# Side-chain changes in a minibinder against a Methanoregula response regulator

The target was a response regulator from Methanoregula sp., possibly a single domain of the full protein.

Target sequence: MTEKTVLIVEDEGLIALHLTETLENRRFRIIGTVHSGEMALQTLEKSQKPDLIIMDIGLTGSLDGIETARKIRQQYTIPIIFLTAYSDKNRMEKAKELSAVEYLIKPVTEEDLLTAIRNALDMPKP

Starting binder, a helical miniprotein of 70 residues: MREEVLSYLEKAKNMYKKAIKKGVDPQFIKDFKKSLEKLTNAIENETMAPEGQILMAKIMIRYGKKFANQ

In silico complex, binder last:
């Protein structure tokens, strides 16, 4: 489990920092942390593609997490783990229509995060 | 569980004040303030489970200490 790369899409800076430190301690490489769906799409166009995306389902801005994931799936097969607040159950239902995704309730425990990552990386591509 | 959450929130608020006095990175201060506002709102409106509220507050305290000690 070395050299796996992750893009973090999270608009809460302290949560993003926590995720980064948690994953780097477990030998993941964070290629970037972006704060919007628009920036995530730009990063995928301009940078190396990550093995995995961890994304807040309730992103603010013109694209929420679900719409961002749909746009990503039009061009890429990268697995996505959604992070969701307890109150975002409606968005979770819409996200179930997307293949190769996993869901975690924020704030996320390290064990749950690692389990979700393992599941996402073992999943067949859509 | 509410009393415990409020105790952690108060500790996070004190860490925010300490970070301001130390003159740490302005972007970190902005992010910290946003997190405090979200946590306060989550407590008032019950939009986050109590265990999550406590974890969020602990994250804020940890990173406030880390940045203030730089």
């Amino acid at each position: 489990m070395t050299e796996k790369t992750v893009l973090i899409v999270e608009d809460e800076g302290l949560i993003a920092l926590h995720l980064t430190e948690t994953l780097e301690n477990r030998r993941f490489r964070i290629i970037g942390t972006v704060h919007s769906g628009e920036m995530a799409l730009q990063t995928l166009e301009k940078s190396q593609k990550p093995d995995l995306i961890i994304m807040d389902i309730g992103l603010t801005g013109s694209l929420d997490g679900i719409e961002t994931a749909r746009k990503i799936r039009q061009q890429y097969t990268i697995p996505i783990i959604f992070l969701t607040a307890y109150s975002d159950k409606n968005r979770m239902e819409k996200a179930k229509e997307l293949s190769a995704v996993e869901y975690l309730i924020k704030p996320v425990t390290e064990e749950d995060l690692l389990t979700a990552i393992r599941n996402a990386l073992d999943m067949p591509k859509p | 569980m509410r009393e415990e959450v409020l105790s952690y929130l108060e500790k996070a608020k004190n860490m925010y004040k300490k970070a301001i006095k130390k003159g740490v990175d302005p972007q970190f201060i902005k992010d910290f303030k946003k997190s405090l506002e979200k946590l306060t709102n989550a407590i008032e409106n019950e939009t986050m489970a109590p265990e999550g509220q406590i974890l969020m507050a602990k994250i804020m305290i940890r990173y406030g200490k880390k940045f203030a000690n730089q």

The site on the target included a helical stretch bearing Gly13, Leu14, Ile15, Leu17, His18 and Glu21. Alongside lay Ile105 on a strand and the loop residues Glu12, Tyr86, Ser87, Lys106, Pro107, Val108 and Thr109.

All structures and binding outcomes here were computed predictions, and none was measured. A script chose the changes, making each variant from the current lead, which at first was the starting design.

## 1. A49L

The A49L variant was predicted to bind about as strongly as the current lead. Leucine added hydrophobic bulk to a binder loop, but neither the starting design nor this variant could be placed reliably on the target, so there were no contacts to compare. The change was dropped.

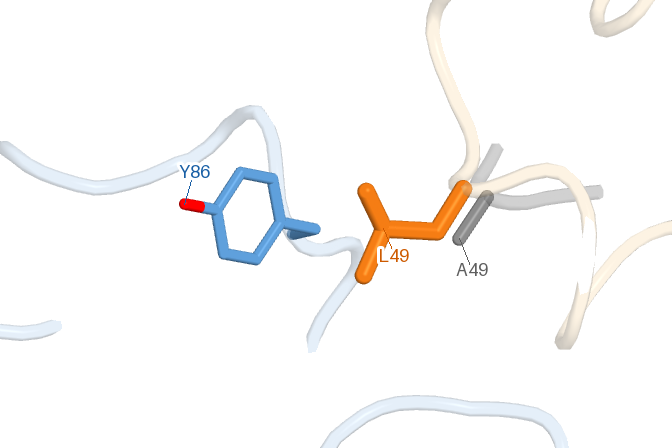
A49L near target Tyr86, with the old side chain gray, the new one orange and the target blue. Each close-up shows one of several predicted models, with close polar atoms joined by dashes; a bond that most other predictions lack is treated as absent in the text.

## 2. F28P, Y63F, K66M

With F28P, Y63F and K66M, the binder was expected to bind less avidly. Proline can disrupt a helix, here the binder's helix 2, while helix 3 lost a hydroxyl and a positive charge. The binding mode remained uncertain, no single change could be blamed, and none was kept.

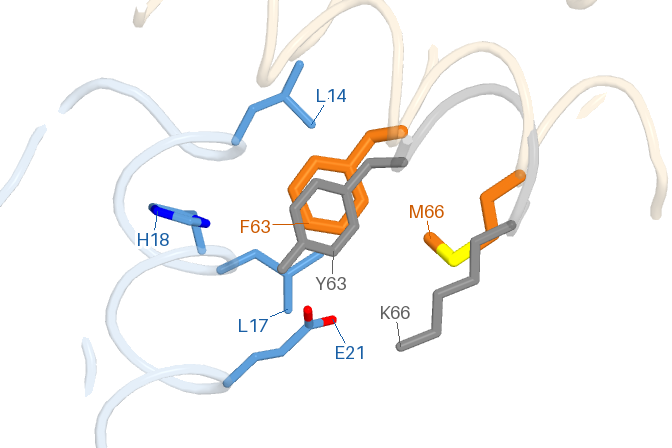
Y63F and K66M with target Leu14, Leu17, His18 and Glu21.

## 3. I59F

I59F seemed to hurt predicted binding and was discarded. An aromatic ring may have been too bulky for this spot on the binder's helix 3, but there was no dependable model of the complex in which to check that.

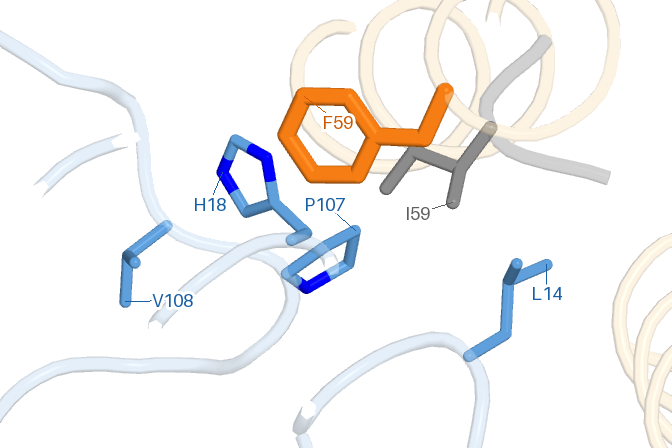
I59F with target Leu14, His18, Pro107 and Val108.

## 4. M48W

The M48W variant was computed to bind roughly as well as the current lead. Replacing a flexible methionine in the binder's loop with a broad indole ring left the docking unresolved, and methionine stayed.

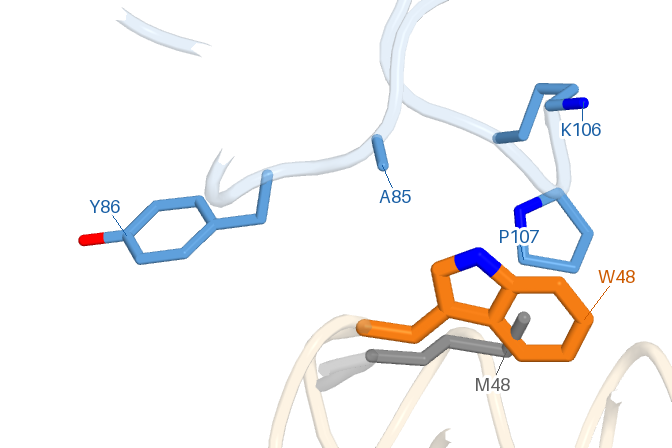
M48W with target Ala85, Tyr86, Lys106 and Pro107.

## 5. Y63M

With Y63M, the binder was predicted to bind much as before. A slimmer, flexible hydrophobe on helix 3 did not settle it onto the target, and the change was set aside.

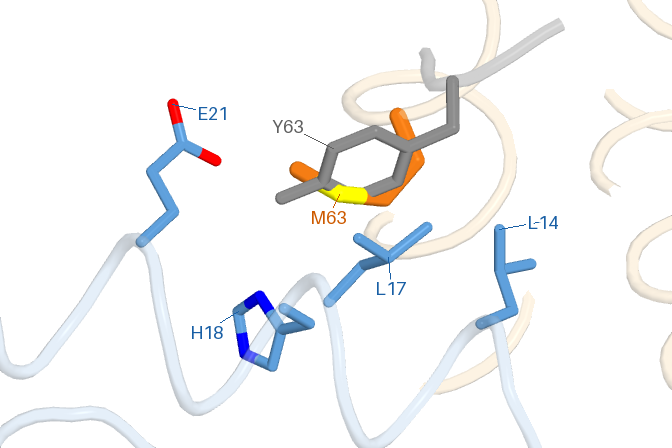
Y63M with target Leu14, Leu17, His18 and Glu21.

## 6. F28L

F28L looked neutral for modelled binding. This position on the binder's helix 2 lost its ring but remained hydrophobic, and the complex was still poorly defined. Phenylalanine was retained.

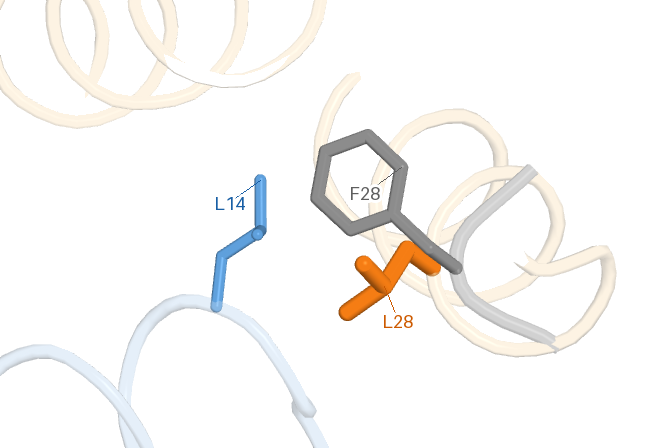
F28L with target Leu14.

## 7. F28P

The F28P variant about matched the current lead in predicted binding and was not kept. Proline alone therefore did not reproduce the loss in variant 2. With neither design convincingly docked, however, the tie said little about whether a formed interface would tolerate it.

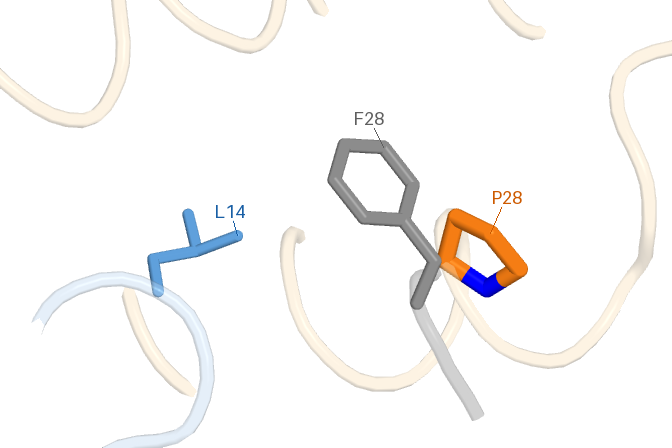
F28P with target Leu14.

## 8. Y63L

With Y63L, the binder was predicted to bind far more avidly, and this variant became the current lead. For the first time it took up a well-defined position, with its Leu63 resting against target Leu14 and Leu17.

Those leucines lay about a helical turn apart and formed a nonpolar patch. Since methionine had not helped, hydrophobicity alone seemed insufficient. Leucine's compact, forked end probably fitted the patch better than either a flexible chain or a large ring.

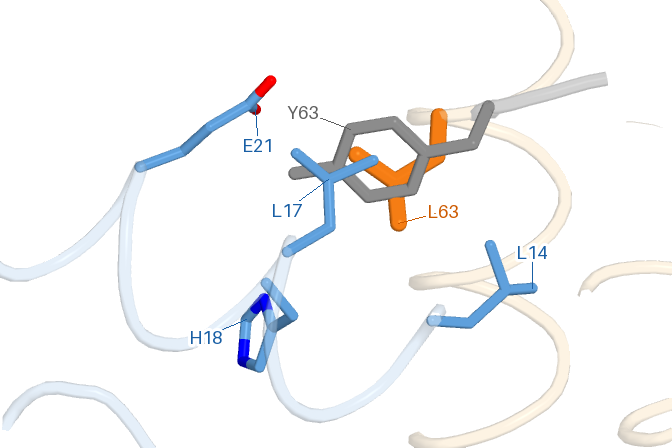
Y63L with target Leu14, Leu17, His18 and Glu21.

## 9. K38P, I59Y, M60F

K38P, I59Y and M60F together hurt predicted binding badly and were discarded. In the current lead, binder Lys38 formed a salt bridge with target Glu12, binder Ile59 leaned on target His18, and binder Met60 met target Leu14. The variant no longer docked reliably. Proline removed the charge and may have distorted helix 2, while the new rings may have crowded the interface, but these effects could not be separated.

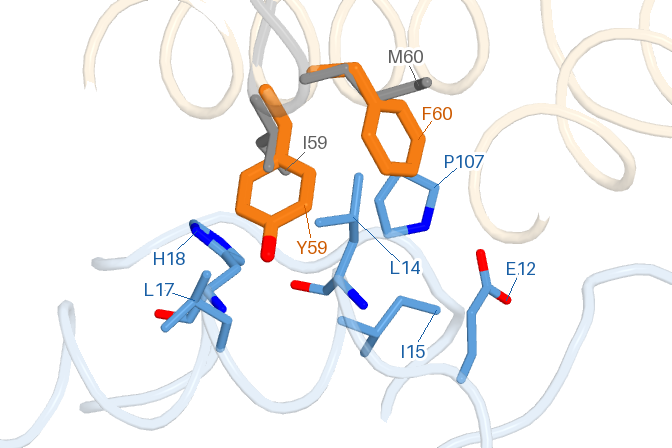
I59Y and M60F, superposed on the earlier design's pose, with target residues including Leu14, His18 and Pro107.

## 10. K18L

The K18L variant was modelled as binding about as strongly as the current lead. Neither lysine nor leucine at this position on the binder's helix 1 made lasting contact with the target, which was consistent with the tie. Lysine stayed.

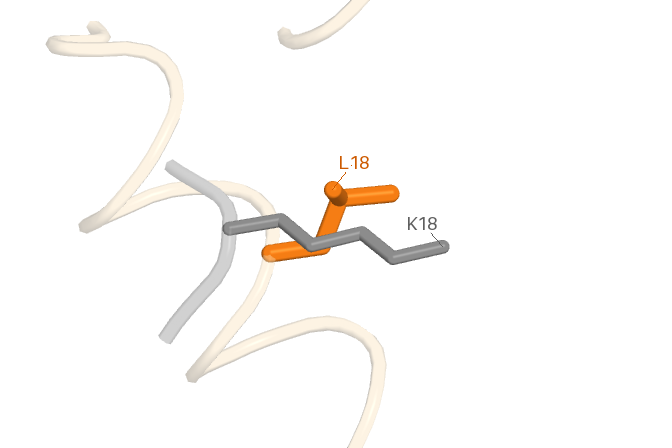
K18L, with no target residue near enough to draw.

## 11. F67R

With F67R, the binder was expected to bind more avidly, and the change was carried forward. Binder Phe67, on helix 3, had lain against target Leu17. Arginine preserved that contact and added a salt bridge to target Glu21. It plausibly suited the edge of the hydrophobic patch, where its aliphatic stem could cover leucine while its charged tip reached the carboxylate.

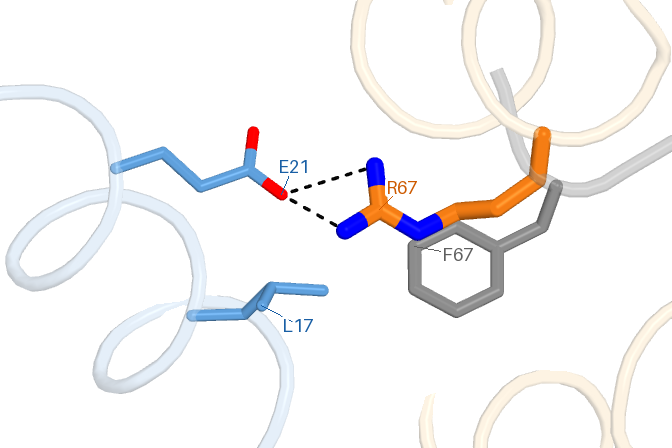
F67R with target Leu17 and Glu21.

## 12. L63K

L63K sharply reduced predicted binding and was rejected. The binder's Leu63 had nestled against target Leu14 and Leu17, whereas with lysine no dependable arrangement emerged. The likely cause was the cost of burying a charge against those leucines, together with the loss of a well-fitting shape.

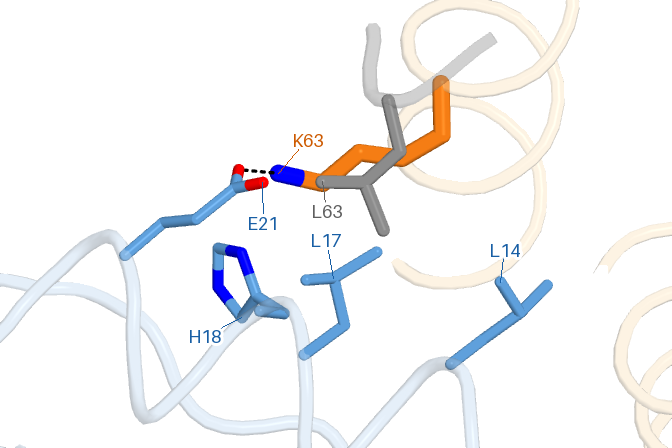
L63K with target Leu14, Leu17, His18 and Glu21.

## 13. A49V, I59L, R67V

The variant carrying A49V, I59L and R67V was predicted to bind far less strongly than the current lead. Binder Val49 still touched target Tyr86, and binder Leu59 still met target His18. Binder Val67, however, lost both the packing against target Leu17 and the salt bridge to target Glu21. A new salt bridge from binder Lys38 to target Asp11 did not compensate.

Valine's short reach at position 67 was the most visible explanation, although the other changes could have contributed. All were dropped.

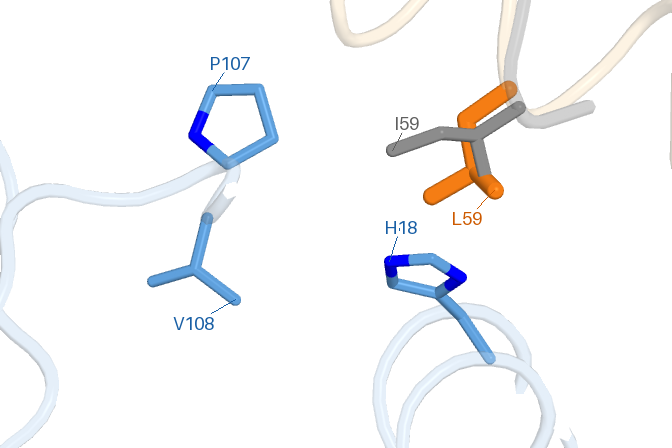
I59L with target His18, Pro107 and Val108.

## 14. K30E

With K30E, the binder was computed to bind much as before. Although the change reversed a charge on helix 2, neither side chain engaged the target consistently. It was not retained.

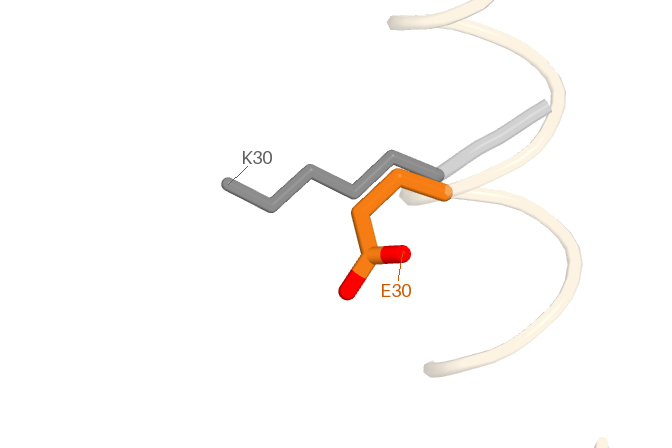
K30E, with no target residue within drawing range.

## 15. F28V, R62N, L63R

F28V, R62N and L63R greatly weakened modelled binding and were discarded. Binder Phe28 and Leu63 had both covered target Leu14 and Leu17, and binder Arg62 had hydrogen-bonded to target His18. Afterwards the binder's placement became uncertain. The charge at position 63 recalled L63K, but shortening the other side chains may also have mattered.

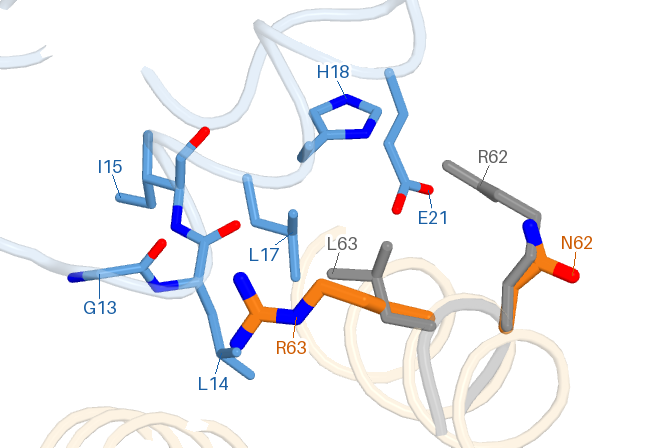
L63R and R62N, overlaid on the earlier design's pose, with target residues including Leu14, Leu17, His18 and Glu21.

## 16. M1P, Y8E, T40I

The variant with M1P, Y8E and T40I was predicted to bind more strongly and became the current lead. The changes lay at the binder's N-terminus, in helix 1 and in helix 2, respectively. None of these positions held a persistent contact with the target before or after, so the contacts did not explain the gain, and no single change could be credited.

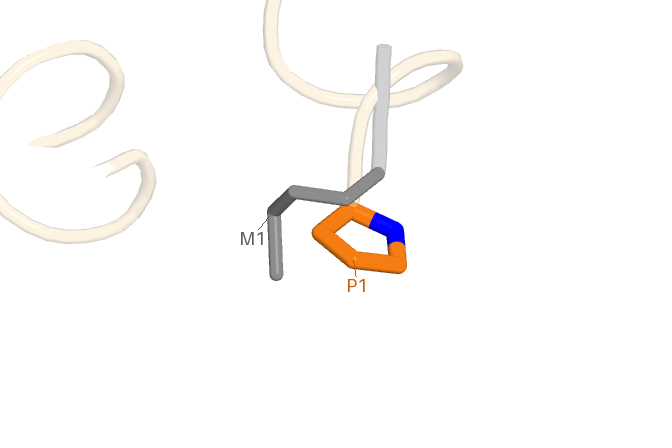
M1P, with no target residue close enough to show.

## 17. A19V, A49L, G52K

With A19V, A49L and G52K, the binder was expected to bind more avidly, and all three changes were kept. Binder Gly52, on helix 3, had only grazed target Pro107. Lysine lay along target Ile105 and Pro107 and hydrogen-bonded to their backbone, presumably because it was long enough to bring its amine to exposed carbonyls.

In the binder's loop, Ala49 had by then lost its steady contact with target Tyr86, and leucine restored it. Binder position 19, on helix 1, stayed out of the interface. Elsewhere, binder Leu55 gained contact with target Val108 and Thr109, and binder Ile59 with target Pro107. This broader hold on the target's loops probably explained the gain, though the variant isolated none of its changes.

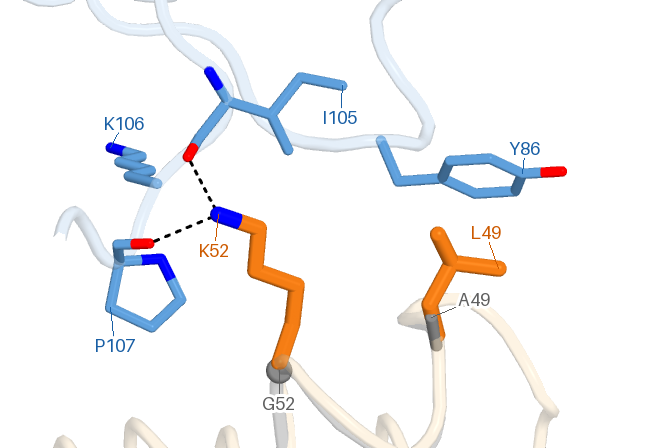
G52K and A49L with target Tyr86, Ile105, Lys106 and Pro107.

## 18. L55H, M60Y, L63I

L55H, M60Y and L63I cost a great deal of predicted binding and were rejected. Binder Leu55 had sat against target Pro107, Val108 and Thr109, binder Met60 against target Leu14, and binder Leu63 against target Leu14 and Leu17. The variant had no clear binding mode. Histidine and tyrosine brought polar rings to largely nonpolar contacts, and isoleucine moved the side-chain branch closer to the backbone. Any of these might have spoiled the fit.

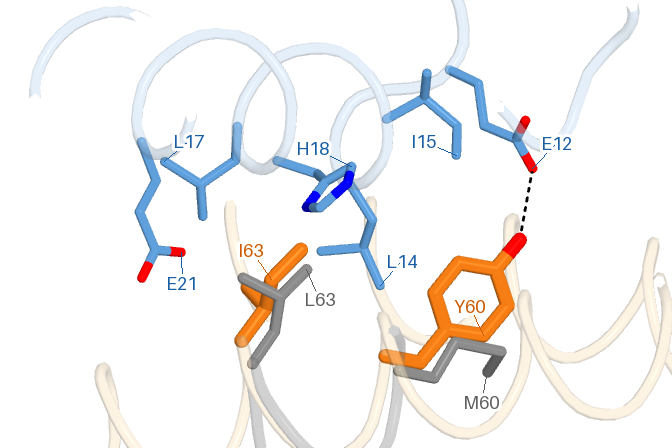
L63I and M60Y with target residues including Leu14, Ile15, Leu17 and His18.

## 19. K52G

The K52G variant was predicted to bind far less strongly than the current lead, so lysine stayed. Glycine removed the side chain that had supplied packing and hydrogen bonds to target Ile105 and Pro107, and the binder could no longer be placed with confidence.

Because binder Val19 and Leu49 remained, this reversal isolated Lys52 as necessary to the predicted gain in variant 17. Earlier leads had docked with glycine here, so the size of the loss probably depended on the surrounding sequence.

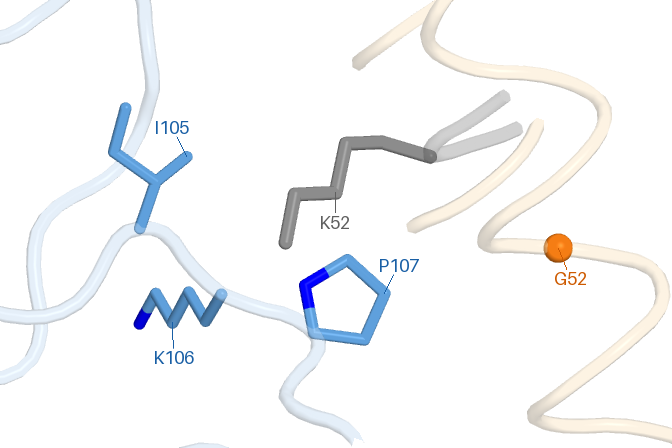
K52G, superposed on the earlier design's pose, with target Ile105, Lys106 and Pro107.

## The final design and the target's preferences

The best design was variant 17, carrying M1P, Y8E, A19V, T40I, A49L, G52K, Y63L and F67R. It was predicted to bind far better than the starting design, through a confidently modelled interface.

Final sequence: PREEVLSELEKAKNMYKKVIKKGVDPQFIKDFKKSLEKLINAIENETMLPEKQILMAKIMIRLGKKRANQ

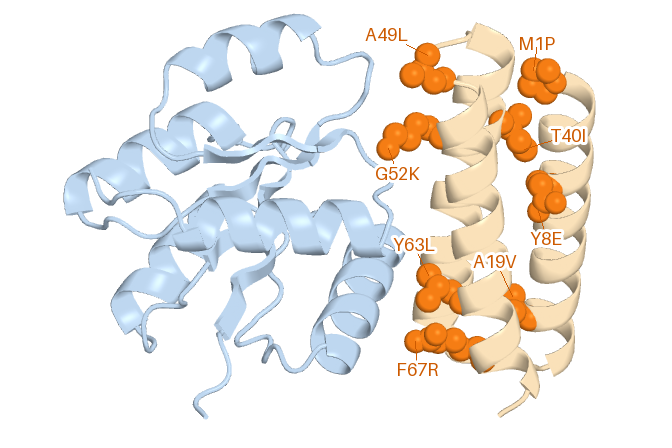
The final complex, with the target pale blue, the binder pale orange and side chains that differ from the start as orange spheres.

Above all, the predictions favored a close-fitting hydrophobic cover for target Leu14 and Leu17. Leucine at binder position 63 was the best of the residues tried there. Binder Phe28 covered the same pair, while binder Asp31, Phe32, Ser35 and Met60 surrounded target Leu14.

Around that patch, the predictions favored long, positively charged side chains facing the target's acids. Binder Arg67 and Lys66 paired with target Glu21, and binder Lys38 with target Glu12, which also accepted a hydrogen bond from binder Ser35. Of these, only Arg67 was tested by a single change.

At the target loop around Pro107, they favored lysine at binder position 52 to reach the backbone. Nonpolar binder residues Met48, Leu55, Met56 and Ile59 gathered around that proline, and binder Leu49 extended the interface to target Tyr86.

The predictions argued most clearly against a positive charge at binder position 63 and against removing the binder's Lys52 side chain. With less certainty, since the changes mostly came in groups, they also disfavored rings at binder positions 55, 59 and 60, a short side chain at 67, and proline at 38.